# A minibinder at the surface of diphthine synthase

The starting design was a 71-residue minibinder modelled against diphthine synthase from a rosid plant.

Target sequence: MTINTAIEQLLEVVEKHGESAYNEDTDCVGFARLGSEDQMIVAGTMKQLLTVDFGKPLHCLVIVGKTHPVEDEMLEFYRI

Starting binder: SNASALDDDDDWIPLLVIVADGDNIYIGEVRASLSGDVEVLSARSANGDPDAREVLREAAEAYARLLRAAR

A model of the two together, with the target as the first chain:
């Protein structure tokens, strides 16, 4: 399973239930290979990360709901 | 004076975290503080891995480190 397929499945839940705390415009952060010299950290909306190629595992996706000001600064730092 | 809606957790940030580790998928609700503390509120895995809480804790700690670095 990849970050891309995780996002696809999460957005399908929104379509079916309509009660999720997230949607395609919700900010998230994707991590790949944390701690490795080729780690990748990308921030953006769920829609934006749908098409990002994170490469090899391990993949981690963090869905950010209501953003804190410090989160806004972090997201801008890594935003594509 | 009595209507502070911010009493709950001014420094805690709620997150939904998914970790994909080969064939294992972990999902959970966590919260992270700006001081670097984390708390796992719920954790599960597709395969019933008993270490699911620790996997999500490590992911939450990584996120908390990014928040601290952004300050």
């Amino acid at each position: 399973m990849t970050i891309n397929t995780a996002i696809e499945q999460l957005l399908e839940v929104v379509e079916k239930h309509g009660e999720s705390a997230y949607n395609e415009d919700t900010d998230c952060v994707g991590f790949a290979r944390l701690g490795s010299e080729d780690q990748m950290i990308v921030a953006g909306t769920m829609k934006q990360l749908l098409t990002v190629d994170f490469g090899k595992p391990l993949h981690c996706l963090v869905i950010v709901g209501k953003t804190h000001p410090v989160e806004d600064e972090m997201l801008e730092f890594y935003r594509i | 004076s009595n209507a502070s809606a911010l009493d709950d957790d001014d420094d805690w940030i709620p997150l939904l975290v998914i970790v994909a580790d080969g064939d294992n998928i972990y999902i959970g609700e966590v919260r992270a503080s700006l001081s670097g503390d984390v708390e796992v509120l719920s954790a599960r895995s597709a395969n019933g891995d008993p270490d699911a809480r620790e996997v999500l804790r490590e992911a939450a700690e990584a996120y908390a480190r990014l928040l601290r670095a952004a300050r």

All structures and binding effects here were predicted, and experiments might show otherwise.

The binder's first strand paired with a target strand, its L16, I18 and A20 forming backbone hydrogen bonds with target I63, L61 and H59, respectively. The binder's second helix covered a largely nonpolar surface that included target F31, V62 and M74, and binder Y63 hydrogen-bonded to target E71. Each variant was made from the best design so far, called the parent, and compared with it.

## The paired strands and the neighbouring helix

The I18V/A20P variant showed improved predicted binding and became the parent. On the first strand, V18 kept the backbone bond to target L61 and also reached target L10. P20, lacking an amide hydrogen, lost the bond to target H59 but rested against target M1, T2 and H59. Binder G22 gained a backbone bond to target M1 and binder I25 met target A6, while binder V17 and D21 lost packing. A better fit to the target's N-terminus may have outweighed the losses.

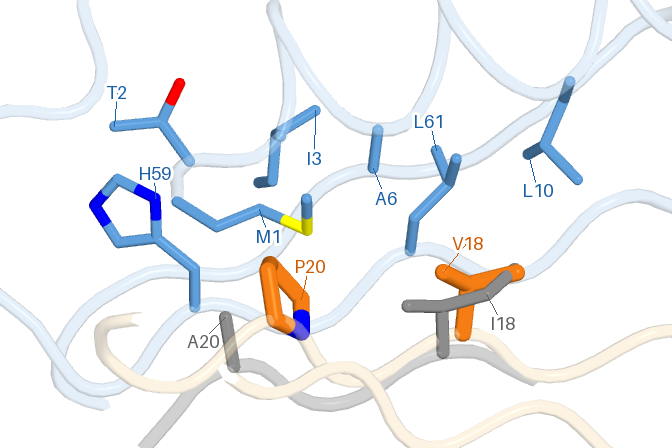
I18V/A20P near target M1, T2, L10, H59 and L61, with old side chains gray, new ones orange and target residues blue. The close-ups each come from a single predicted structure, whose polar contacts are dashed; the text follows the consensus of the predictions, so the two can differ.

Put simply, D11E/Y63Q made the modelled binder stick far less tightly. Loop residue E11 lost the hydrogen bond that D11 had made to target H68. On the helix, Q63 still touched target F31 and V62 but lost V29, M74 and the bond to E71. Glutamine probably could not cover the surface that the ring had, although either edit could have contributed.

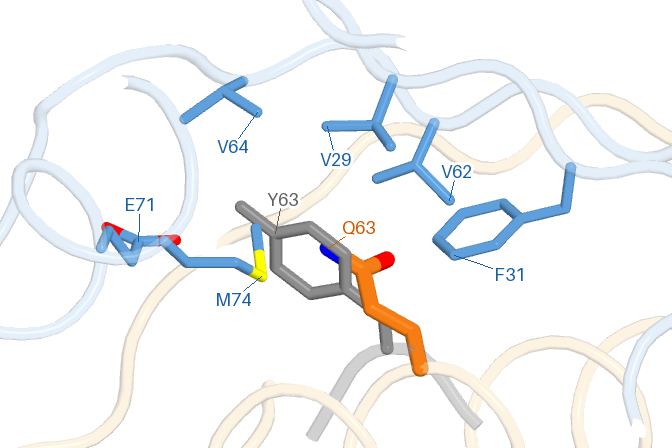
Y63Q among target V29, F31, V62, E71 and M74.

With V19A/Y63K, predicted affinity fell steeply. Binder V19 had only grazed target H59 and C60, whereas binder Y63 had been well surrounded. The variant could not be placed reliably, so its contacts were unknown. Putting a charged lysine among nonpolar side chains was one plausible cost.

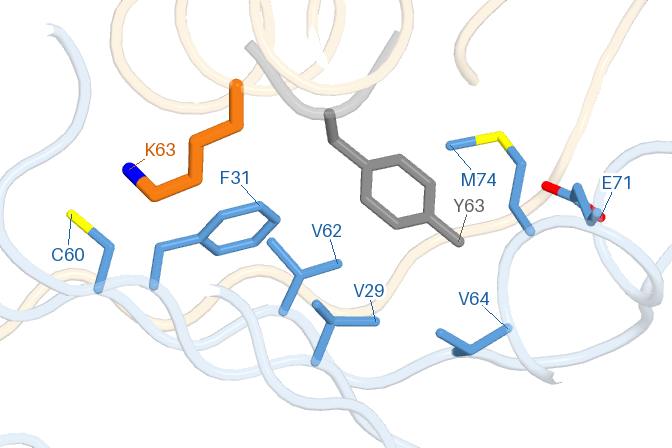
Y63K with target V29, F31, V62, E71 and M74.

L16F, when placed in the parent, shifted computed binding unfavorably. Like leucine, phenylalanine at this strand position lay against target Y22 and I63 and bonded to the I63 backbone. The contacts did not explain the loss, though the rigid ring may have fitted less well.

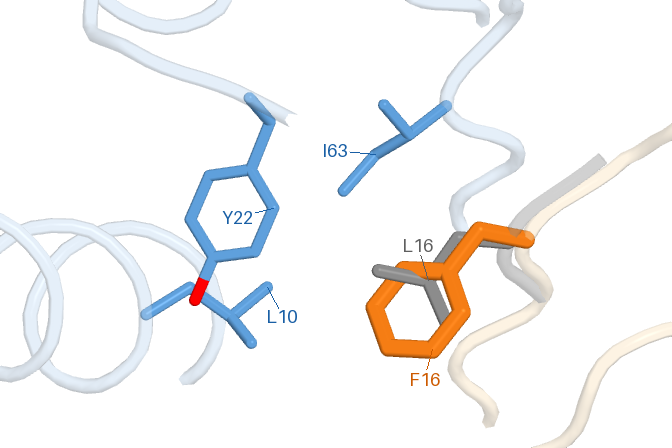
L16F beside target L10, Y22 and I63.

Compared with the parent, the binder carrying I27V/Y63F showed a loss of predicted affinity. On the second strand, V27 gave up a faint contact with target L10. F63 retained target V29, F31, V62 and M74 but had no hydroxyl for bonding to target E71, suggesting that tyrosine supplied more than a ring.

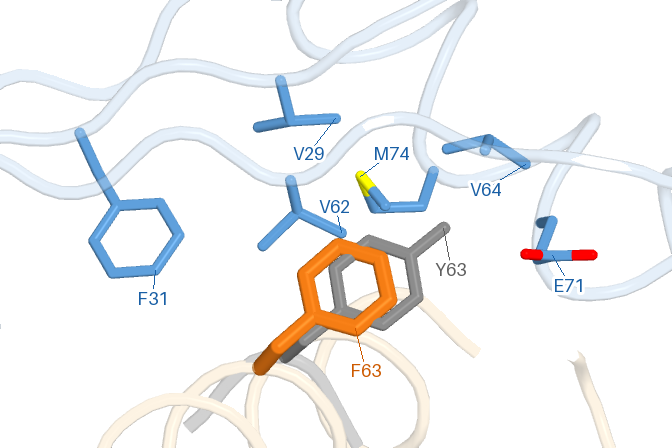
Y63F among target V29, F31, V62, E71 and M74.

The I13Y/V19S variant showed greatly reduced binding in the model, and the binder shifted on the target. Y13 lost the isoleucine's contacts with target H68 and E71, which binder W12 took over, while S19 bonded to the backbones of target M1 and H59. Binder L15 left target V62, and binder L16 lost both target Y22 and its bond to I63. The new hydrogen bonds apparently did not compensate for the disturbed strand pairing.

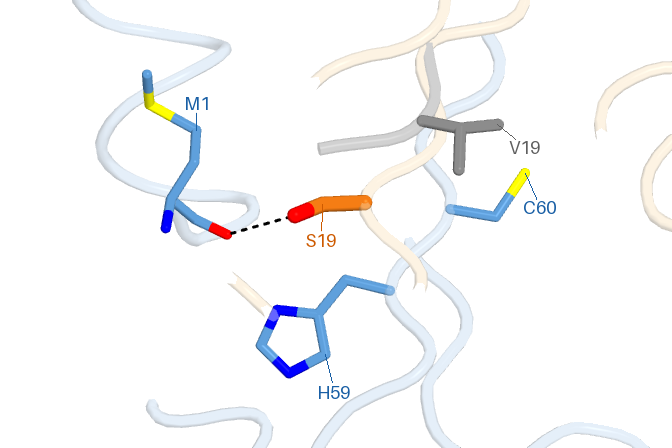
V19S near target M1, H59 and C60.

## The helix flank and the edges of the sheet

A62D was predicted to make the binder stick more tightly, and it was carried forward. Alanine on the second helix had just brushed target L34, whereas aspartate lay against both target F31 and L34. No salt bridge appeared, so the benefit may have come from added reach more than from charge.

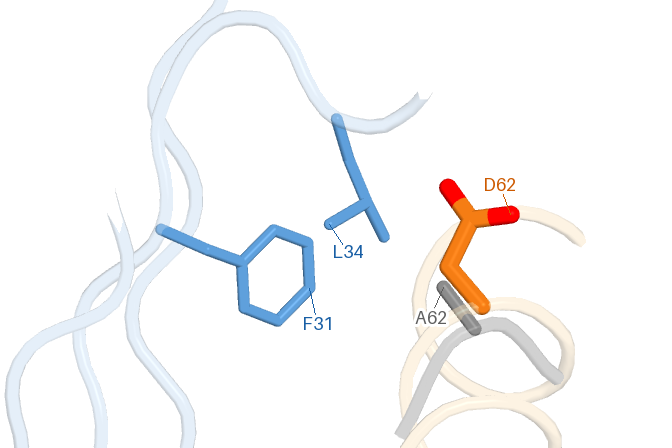
A62D beside target F31 and L34.

When the binder was modified through I27V alone, its computed affinity held about steady, and the parent was retained. The marginal contact with target L10 again disappeared, apparently at little cost. This pointed to Y63F as the likelier cause of the loss with I27V/Y63F.

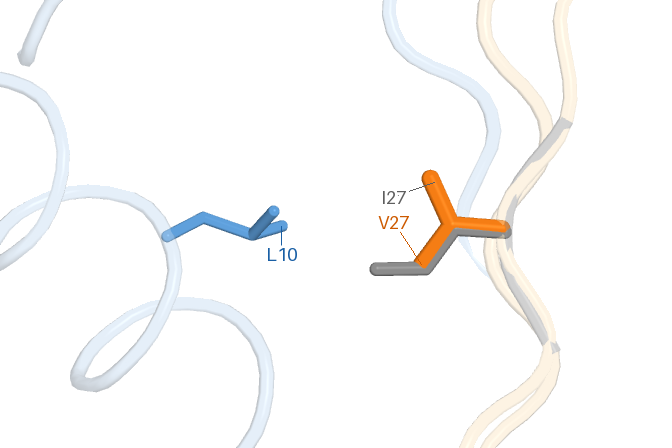
I27V near target L10.

Placing G22P in the parent shifted predicted binding unfavorably. This loop glycine had formed a backbone hydrogen bond with target M1, which proline only skimmed. Proline's constrained backbone may have been unsuited to the turn.

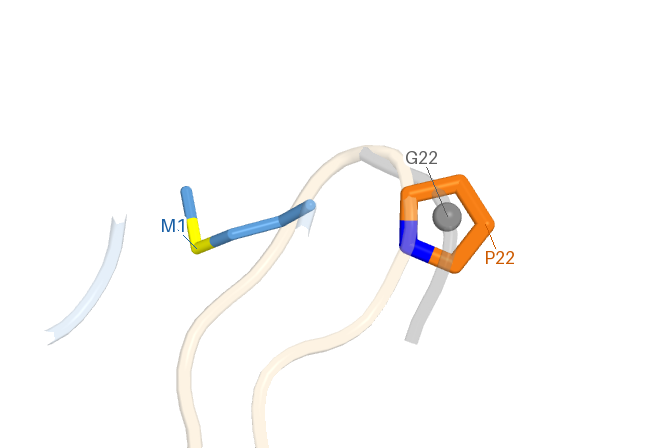
G22P near target M1.

Relative to the parent, the V17I binder showed essentially no change in expected affinity and was not kept. Valine on the first strand had lightly touched target C60, L61 and V62. Isoleucine sat more firmly on V62, but binder Y63 lost target V29, perhaps an even exchange.

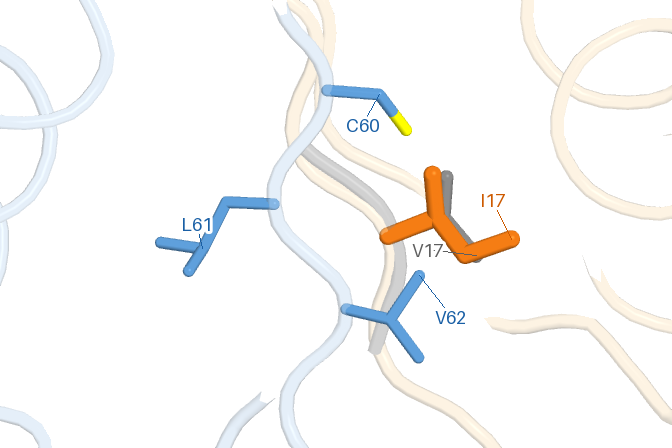
V17I beside target C60, L61 and V62.

The I25W/R71Y variant showed much weaker predicted binding. On the second strand, W25 kept target M1 but lost A6, while the terminal Y71 met target V70 as arginine had. Tryptophan may have been too bulky beside the target's N-terminal helix, but neither edit was tested alone.

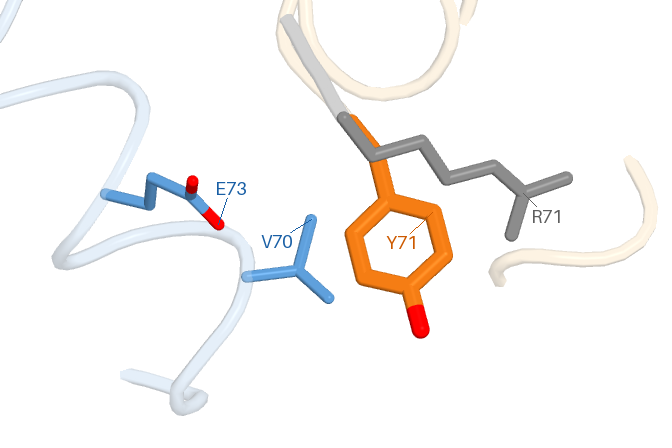
R71Y near target V70 and E73.

## Along the first strand and its turn

In the model, V18A/L34V made the binder hold less tightly. A18 kept its contact and backbone bond with target L61 but no longer reached L10. In a binder loop, V34 retained target V70 and added H68. Binder D11 also bonded to target H68, and binder Y63 lost target V29. Reduced nonpolar packing may have outweighed the additions.

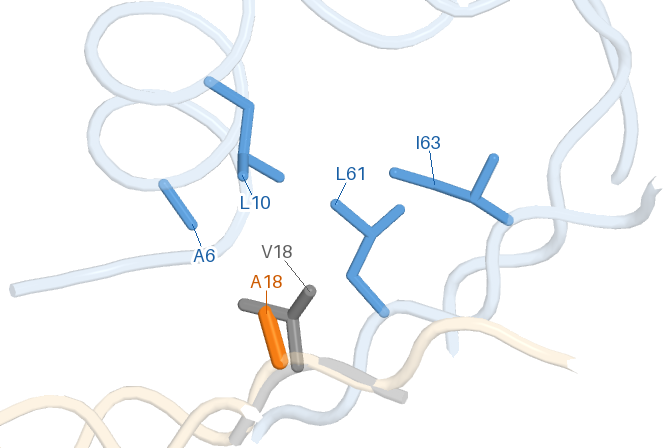
V18A near target A6, L10, L61 and I63.

With P14E/L15S, computed affinity fell. E14 lost the proline's backbone bond to target G65 and only grazed E71, a like charge. The small, polar S15 made glancing contacts where leucine had rested on target V62, and binder Y63 lost packing against target V29 and E71. The strand edits thus seemed to unsettle the helix as well.

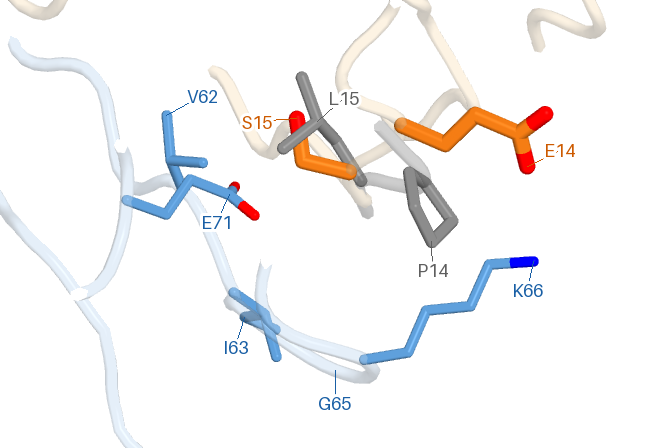
P14E/L15S near target V62, I63, G65 and E71.

L16F/R71A, introduced into the parent, moved predicted binding in an unfavorable direction. F16 again kept the leucine's contacts, while A71 only brushed target V70 and E73 where arginine had leaned on V70. Since L16F alone had already been detrimental, any cost of R71A remained uncertain.

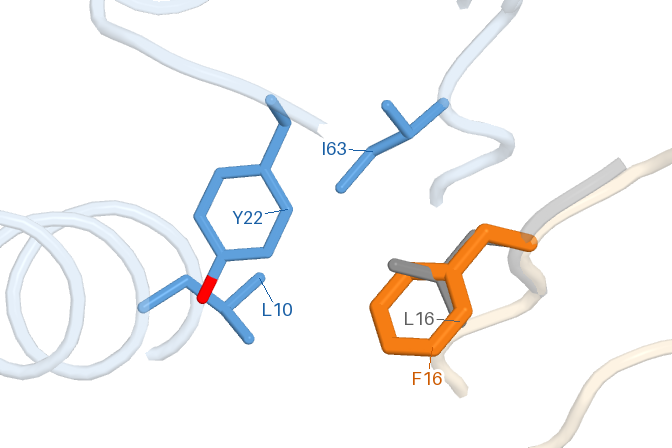
L16F with target L10, Y22 and I63.

Compared with the parent, the G22L binder showed a loss of modelled affinity. Its backbone bond to target M1 survived, so loss of that bond could not explain both this result and G22P. More likely, the turn favored a backbone shape that glycine adopts most easily.

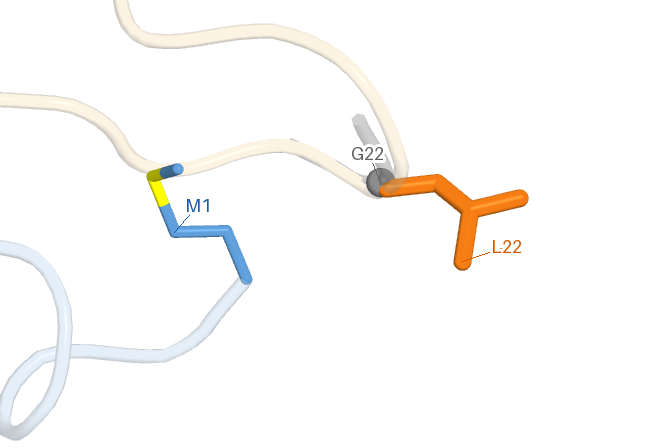
G22L near target M1.

The P20A/D62L variant showed sharply reduced predicted binding. A20 regained the backbone bond to target H59 but lost T2, and L62 kept target L34 but lost F31. Several starting contacts returned, while binder V18 lost packing against target L61 and binder I25 left target A6. Both edits removed residues from earlier gains, and their shares could not be separated.

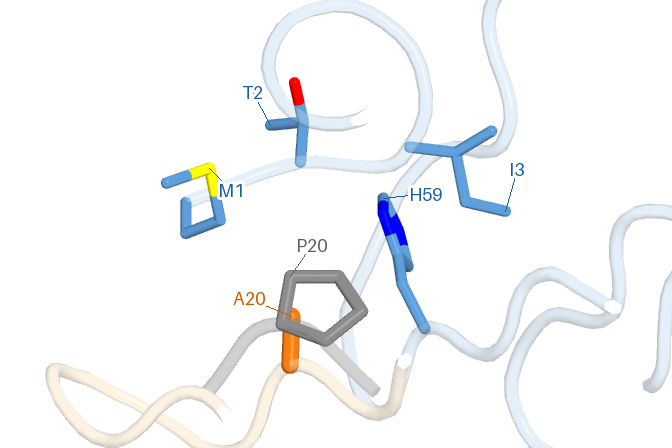
P20A near target M1, T2, I3 and H59.

## The rim of the interface

D11E/N24D was predicted to make the binder stick more tightly, and this variant became the parent. E11 gave up a faint contact with target H68, and D24 on the second strand grazed target M1 just as asparagine had. The contacts did not explain the gain. The result did suggest that Y63Q had driven the loss with D11E/Y63Q.

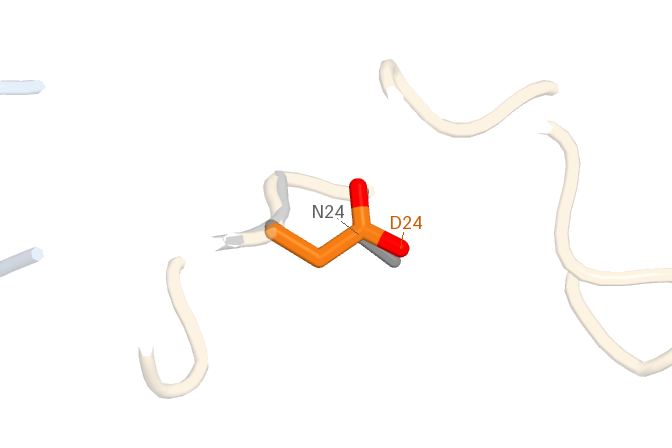
N24D, with no target residue close enough to be drawn.

When the binder was modified through L34Y, its expected affinity fell markedly. Leucine in this binder loop had rested on target V70, whereas tyrosine met target H68 instead, and binder D62 lost target F31. The larger ring probably could not occupy the leucine's place.

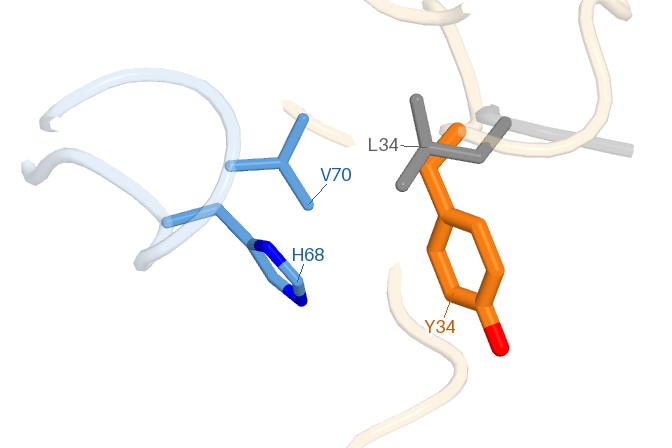
Binder edit L34Y near target H68 and V70.

## The interface as a whole

The best design carried D11E/I18V/A20P/N24D/A62D. It was predicted to bind far better than the starting design, and its interface was modelled with confidence.

Final binder: SNASALDDDDEWIPLLVVVPDGDDIYIGEVRASLSGDVEVLSARSANGDPDAREVLREAAEDYARLLRAAR

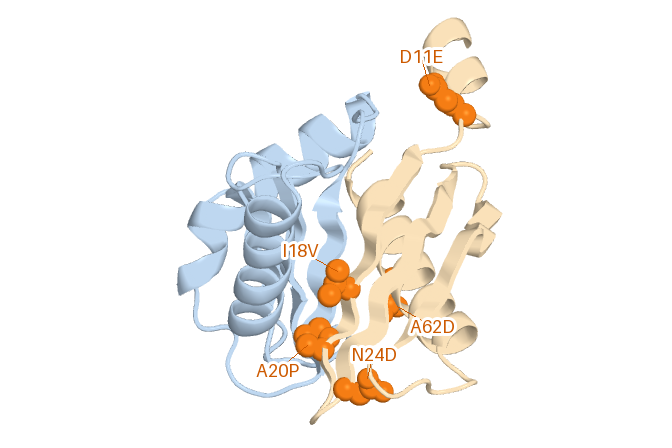
The final complex, with the target pale blue, the binder pale orange and side chains that differ from the start as orange spheres.

The predictions favored a binder strand whose backbone bonded to target L61, I63 and G65, with aliphatic side chains at binder positions 13, 15, 16 and 18. At the target's N-terminus, they favored binder P20, introduced together with V18, along with glycine at 22 and isoleucine at 25. On the binder's helix, tyrosine at 63 offered both a ring for target V29, V62 and M74 and a hydroxyl for target E71. Around it, binder D62 reached target F31 and L34, and the nonpolar binder residues L66, L67 and A70 extended the contact. Leucine at binder position 34 suited target V70.

Conservative edits at the lightly engaged binder positions 17 and 27 made little predicted difference. The predictions disfavored replacing binder G22 or Y63 and placing aromatic rings at 16 or 34. On the weaker evidence of paired edits, they also disfavored bulky rings at 13 or 25 and smaller side chains at 15, 18 or 19.